# Redesigning a minibinder for an archaeal DUF1805 protein

The starting design is a helical minibinder of 68 residues, set against a DUF1805 domain-containing protein from Archaea.

Target sequence: MRKRKSRPKGEGRGEKGGSETVEPVEFDGKTYNGIRQQIGNLTLIVVRAKRGYIACSYVSKDTAEKVGDVAGFVSGVKNYSDFFNAKIKNTTTWADDMGIREGMSVRKALEIMDSEEEY

Starting binder sequence: VSEVDWKEFRRVFFRLAERAVETGDPEGGIRQMEEEVRRKGLEDYAEITTERMRKYIALLERRKARAQ

Computed backbone of the complex, before any changes:
Amino acid sequence: MRKRKSRPKGEGRGEKGGSETVEPVEFDGKTYNGIRQQIGNLTLIVVRAKRGYIACSYVSKDTAEKVGDVAGFVSGVKNYSDFFNAKIKNTTTWADDMGIREGMSVRKALEIMDSEEEY
Amino acid sequence: VSEVDWKEFRRVFFRLAERAVETGDPEGGIRQMEEEVRRKGLEDYAEITTERMRKYIALLERRKARAQ
């Protein structure tokens, strides 16, 4: 068994059985589903709410738009602390319809997405 | 294919779903959405888009039932 402290069990070198590397991320008394994985010179970071997600710049806005995702995007984030202190740089049209705006804090955007009915 | 007008695409998606519920014809709405996806050159996303529409129609049907 490999020792890893910054990642889910067994995840520094790979993932188990197609299982997600999703981890609980607590912020301001709320729990979100987070994905954090170093995949190159940056760390892929995605935080999911009930209806939508916020993602780092590795995630393609063009793809998210085409598949109908409620998505906001941030840049320059290296960890969850940076992520939760960031501001939205861009959105899909589907997120814009929900009231998510460029310049909005990630915190506010996640609260809006978490208040929406899931489908 | 030309640049997709995503606001128009979104509007069509919602309109077709709403009409499907109003007319009691979800499969008709799905077929029309699939045709729209194809028209816009988005065939690779047809299955994902039509599945999203099925889920949205189901949501609208639940809302309609609660309102009655």

The binder's helix 1 lays W6 against target E65, K66 and T93, and gathers F9, R10, F13 and F14 around target W94. Binder Y45, in a loop, joins I48 and R52 of helix 3 over target V67. Farther along helix 3, K55, Y56 and L59 meet target Y119, while R63 and R66 form salt bridges with target E117.

Every structure and outcome here comes from computational prediction, and no affinity has been measured. Each mutant changes the binder and is compared with the baseline, the best design so far.

## Y45→F

The predicted effect of Y45→F is negative. This loop tyrosine rests on target K66 and V67, and without its hydroxyl the binder can no longer be placed reliably. Since phenylalanine keeps the ring, those packing contacts do not explain the loss.

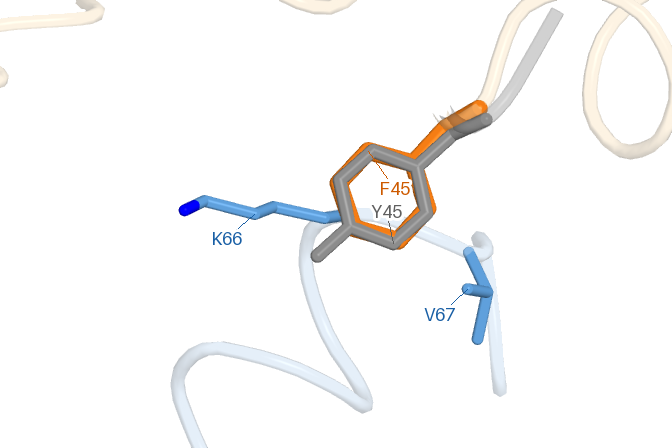
Y45→F beside target K66 and V67, with the old side chain in gray, the new one in orange and target residues in blue. Dashes in these pictures mark polar contacts in a single prediction; the text follows the consensus of the predictions, so the two can differ.

## R52→Q

With R52→Q, computed binding goes down sharply. The arginine reaches from helix 3 across target V67, G68 and W94, whereas the mutant has no dependable bound model. Glutamine is shorter and lacks arginine's broad, flat guanidinium group, so it may cover this patch poorly.

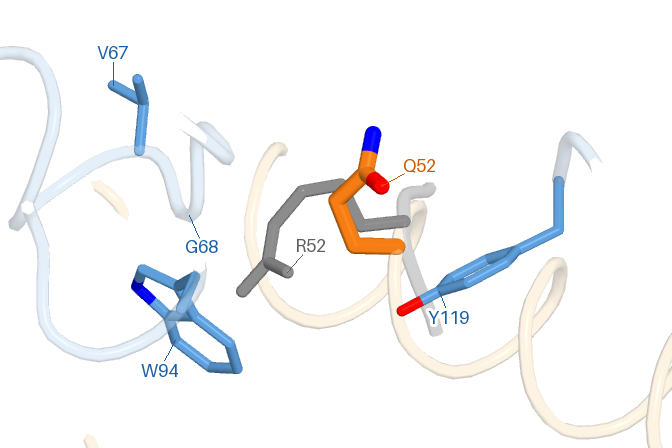
R52→Q with target V67, G68, W94 and Y119.

## K55→R

K55→R comes out ahead in the prediction. Both side chains are positive and both lie against target Y119, though arginine's flat end may suit an aromatic ring better. Over on helix 1, binder R10 also gains a salt bridge with target D96. This mutant becomes the baseline.

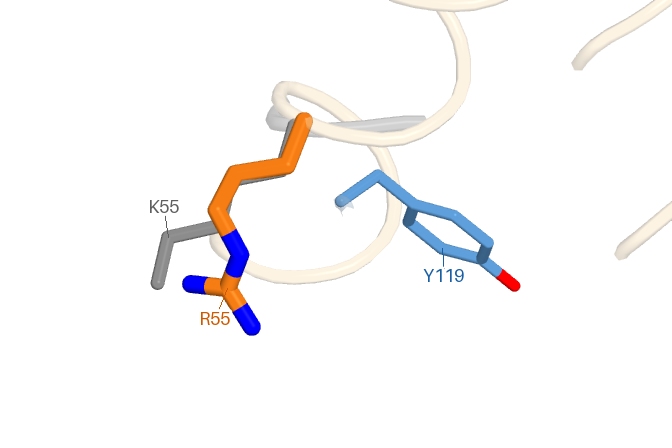
K55→R next to target Y119.

## R52→T, R62→V and R63→K

Together, R52→T, R62→V and R63→K are predicted to weaken binding greatly. In the baseline's helix 3, R52 hydrogen-bonds to the backbone of target V67 and leans on G68 and W94, R62 grazes target E118, and R63 pairs with target E117. The mutant finds no convincing position. Given the glutamine result, shortening residue 52 is a likely contributor.

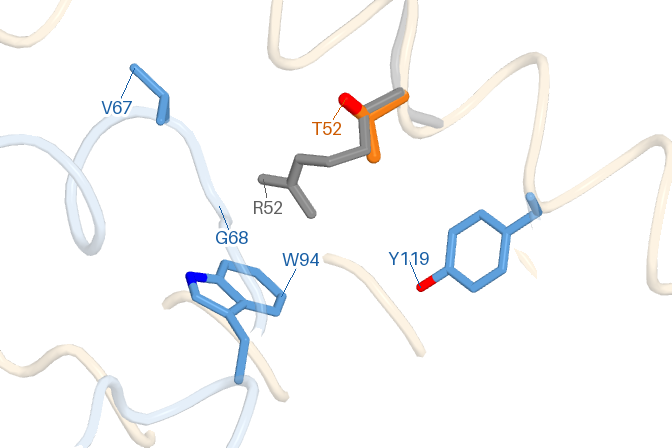
R52→T, overlaid on the baseline's pose, with target V67, G68, W94 and Y119.

## W6→M, R10→I and L59→Y

The mutant carrying W6→M, R10→I and L59→Y comes out far behind in the prediction. It gives up the large ring against target E65, K66 and T93, along with the arginine that forms salt bridges with target D96 and D97. It also puts a bulkier side chain where leucine meets target E117 and Y119. Its placement is uncertain, and no single change can be blamed.

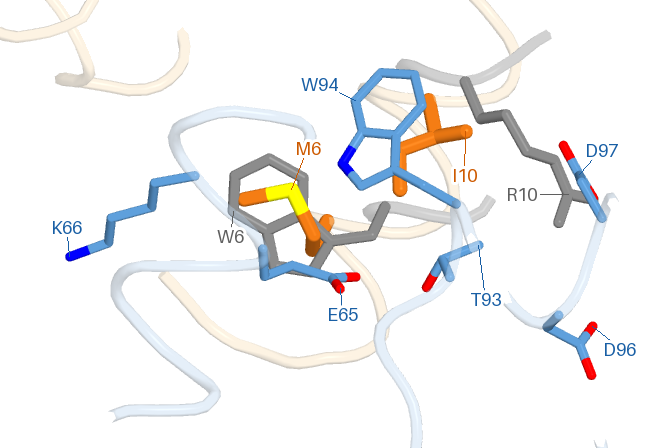
R10→I and W6→M with target E65, K66, T93, W94, D96 and D97.

## Y45→F, I48→Q and R63→D

Combining Y45→F, I48→Q and R63→D is predicted to be severely damaging. No trustworthy complex emerges, but each change is suspect. The first is already unfavorable alone, the second makes a hydrophobic contact with target V67 polar, and the third replaces a salt bridge partner of target E117 with a charge that could repel it.

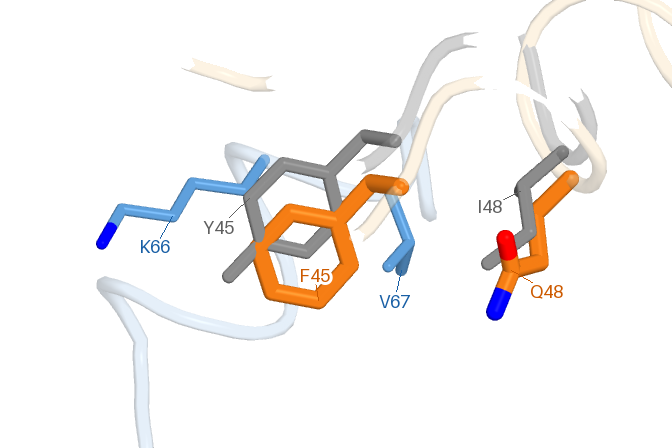
Y45→F and I48→Q near target K66 and V67.

## E18→K, R19→K and M53→K

Computed binding goes down steeply with E18→K, R19→K and M53→K. None of the original residues, two in helix 1 and one in helix 3, touches the target steadily, so contacts cannot explain why the mutant lacks a settled pose. The added positive charge might disturb the binder's own fold.

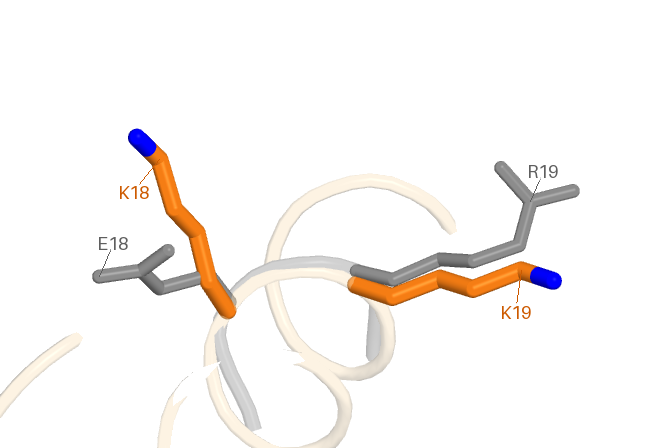
E18→K and R19→K, overlaid on the baseline's pose, with no target residue near enough to draw.

## R52→N, Y56→M and R63→H

For R52→N, Y56→M and R63→H, the predicted effect is strongly negative. These helix 3 changes shorten the side chain at target V67, G68 and W94, remove a ring from target Y119, and offer target E117 a mostly neutral histidine in place of its salt bridge partner. The binding mode becomes unclear, and any of the three could contribute.

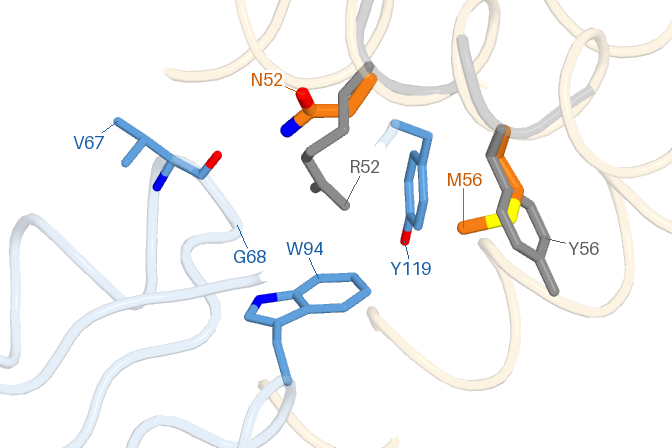
R52→N and Y56→M, superimposed on the baseline's pose, with target V67, G68, W94 and Y119.

## R10→G, R55→I and L59→V

R10→G, R55→I and L59→V are jointly predicted to weaken binding. Arginine at position 10 hydrogen-bonds to the backbone of target T93, lies against W94 and pairs with D96 and D97, while glycine only brushes W94. On helix 3, I55 and V59 lose steady contact with the target, Y119 included.

Binder R63 gains a backbone hydrogen bond to target E118, but R52 loses its bond to target V67. The smaller side chains seem to leave too much surface uncovered.

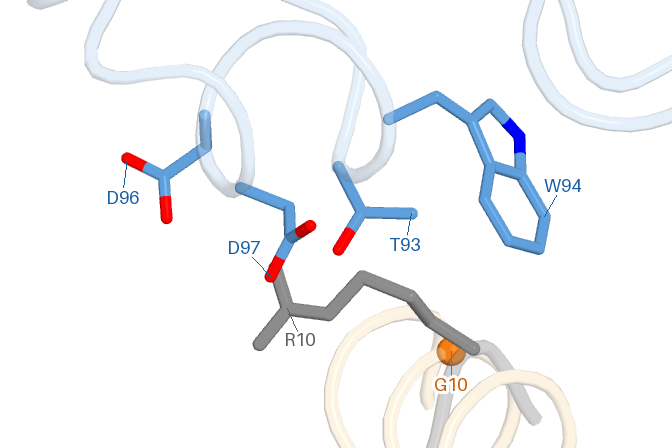
R10→G with target T93, W94, D96 and D97.

## T49→H

T49→H is predicted to strengthen binding. Threonine at this helix 3 position scarcely reaches target K66, whereas histidine hydrogen-bonds to that residue's backbone and nestles against target V67. Its longer reach and polar ring probably let it do both jobs. Nearby, binder R52 shifts its backbone hydrogen bond from target V67 to G68. H49 joins R55 in the baseline.

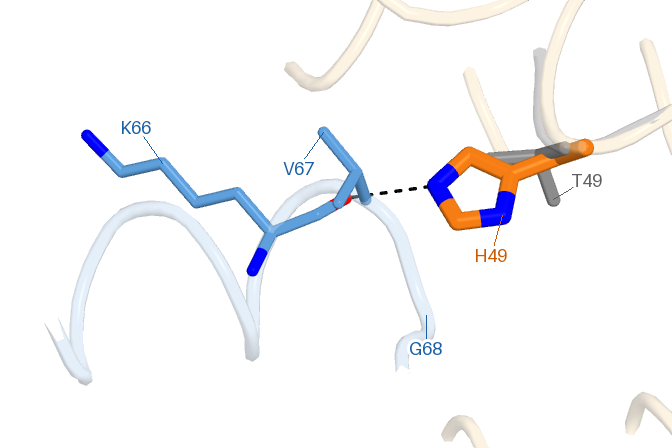
T49→H beside target K66, V67 and G68.

## R62→V

On its own, R62→V comes out behind in the prediction. The arginine only skims target E118, and valine makes no steady contact. Yet binder R55 also loses target Y119, and L59 loses target E117. Valine branches close to the backbone and is less suited to helices, so it may unsettle this stretch of helix 3.

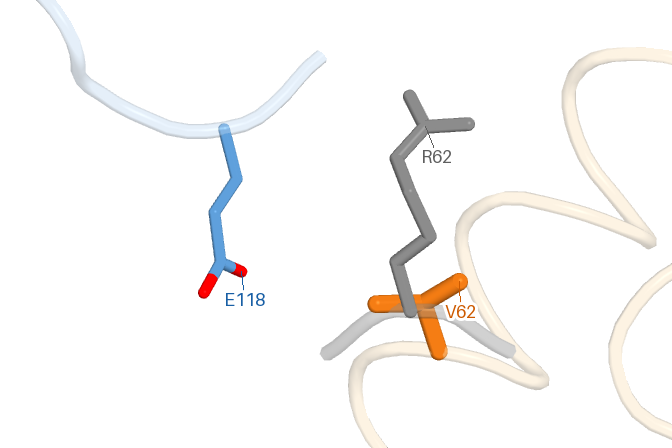
R62→V near target E118.

## R55→Y

R55→Y is predicted to be highly damaging. Arginine lies against target Y119, but tyrosine manages only a glancing touch on target E118. Binder Y56 also loses Y119, and L59 loses target E117, while R10 trades packing for a hydrogen bond at target T93. The rigid ring may fit poorly here and displace its neighbors on helix 3.

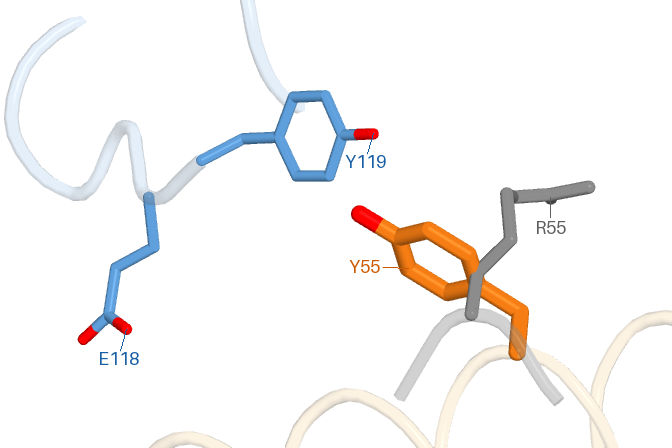
R55→Y with target E118 and Y119.

## F9→V, R10→I and A17→G

Computed binding goes up with F9→V, R10→I and A17→G, all in helix 1. V9 still touches target W94, and I10 keeps the packing against target T93, W94 and D97 while giving up arginine's hydrogen bond and salt bridges. Position 17 has no steady contact before or after. Binder F13 gains target Y119, F14 leaves target W94 and D97, and R52 loses its hydrogen bond to target G68.

Compact hydrophobic side chains may let the helix settle better around W94, though no change can be credited alone. The salt bridges at position 10 are evidently dispensable in this setting. All three changes enter the baseline.

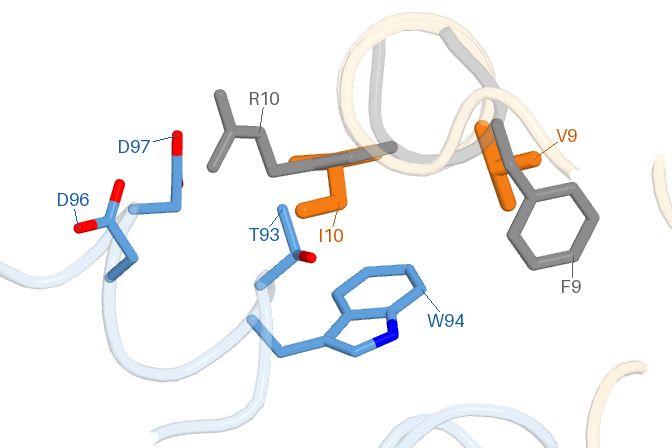
R10→I and F9→V with target T93, W94, D96 and D97.

## A46→V

A46→V is predicted to be tolerated, with essentially no gain or loss. Neither alanine nor valine at this helix 3 position touches the target steadily, so the extra bulk probably has little to act on. The baseline keeps A46.

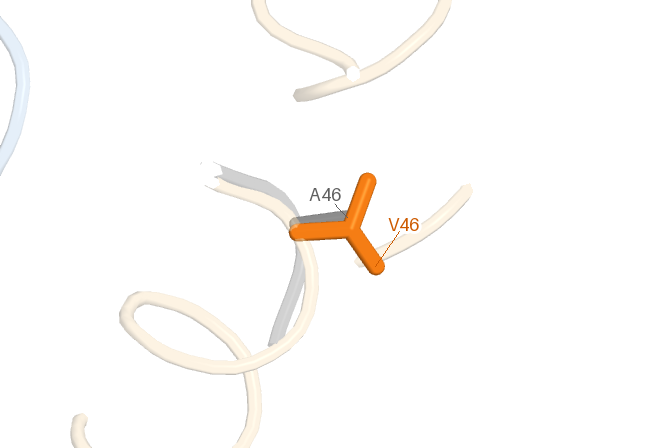
A46→V, with no target residue close enough to show.

## R52→Y

R52→Y comes out about level in the prediction. The baseline's arginine covers target G68 and W94 but sits near another positive charge, target R51. Tyrosine keeps that coverage, hydrogen-bonds to R51, and presses against both R51 and target Y119.

Losses elsewhere may cancel those gains, as binder F13, L42 and H49 part from target Y119, K66 and V67, respectively. Set beside the glutamine result, this suggests that a large, flat side chain matters more here than charge. R52 stays.

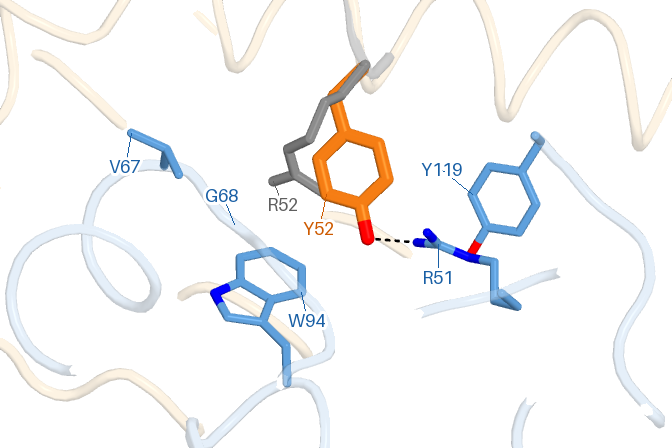
R52→Y among target R51, V67, G68, W94 and Y119.

## W6→K, R52→M and R55→Y

The predicted effect of W6→K, R52→M and R55→Y is large and negative. Lysine replaces the ring lying on target E65, K66 and T93, methionine removes the flat group at target G68 and W94, and tyrosine repeats a change near target Y119 that is very costly alone. The mutant has no well-defined pose, and the share of each change is unknown.

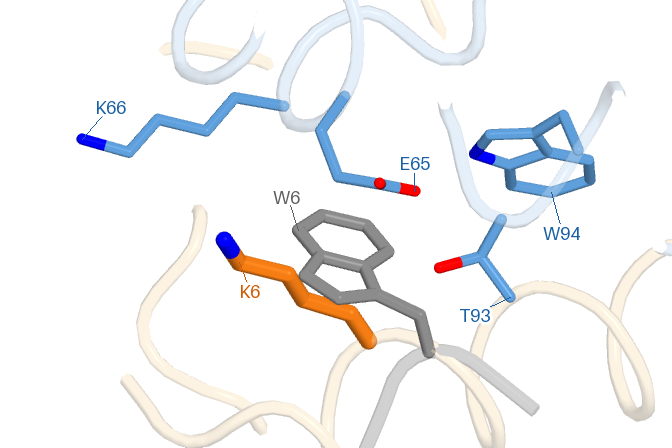
W6→K, overlaid on the baseline's pose, with target E65, K66, T93 and W94.

## F13→I, L59→N and R66→Y

With F13→I, L59→N and R66→Y, the mutant comes out far behind in the prediction. It loses the ring spanning target W94 and Y119, turns the leucine against target E117 and Y119 polar, and removes a charge paired with E117. Any of these could be why it cannot be positioned with confidence. The baseline stands.

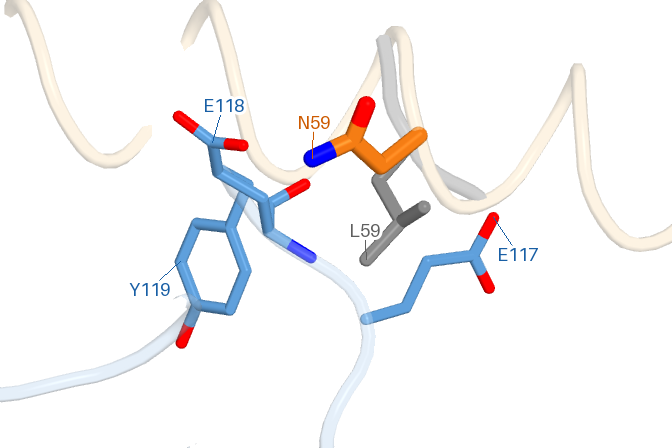
L59→N, superimposed on the baseline's pose, with target E117, E118 and Y119.

## The resulting design

The best design overall carries F9→V, R10→I, A17→G, T49→H and K55→R. It comes out far ahead of the start in the prediction, with a confidently modelled interface.

Final binder sequence: VSEVDWKEVIRVFFRLGERAVETGDPEGGIRQMEEEVRRKGLEDYAEIHTERMRRYIALLERRKARAQ

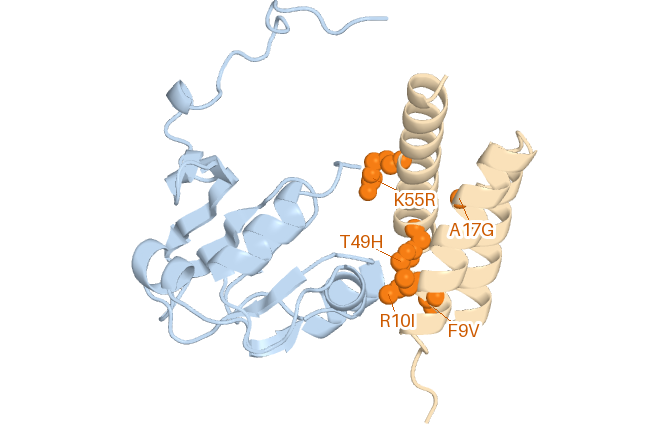
The whole final complex, with the target in pale blue, the binder in pale orange and side chains that differ from the start as orange spheres.

## What this target wants from a binder

Around target T93 and W94, the predictions favor a hydrophobic face on helix 1, here aromatic W6 and F13 with compact V9 and I10. At target K66 and V67, they favor packing from binder L42, Y45 and I48, plus a histidine at 49 that reaches the backbone. Binder position 52 appears to need a large, flat side chain over target G68 and W94, either arginine or tyrosine.

At target Y119, the predictions prefer arginine at binder position 55, supported by Y56 and L59, while R63 and R66 supply positive charge for target E117. The preferences at 45, 49, 52 and 55 rest on single changes, and the others are inferred from contacts or combined mutants.

The predictions argue against phenylalanine at 45, glutamine at 52, tyrosine at 55, and shrinking several contacts around Y119 at once. They also disfavor valine at 62, where a residue that hardly meets the target may still help hold its neighbors in place.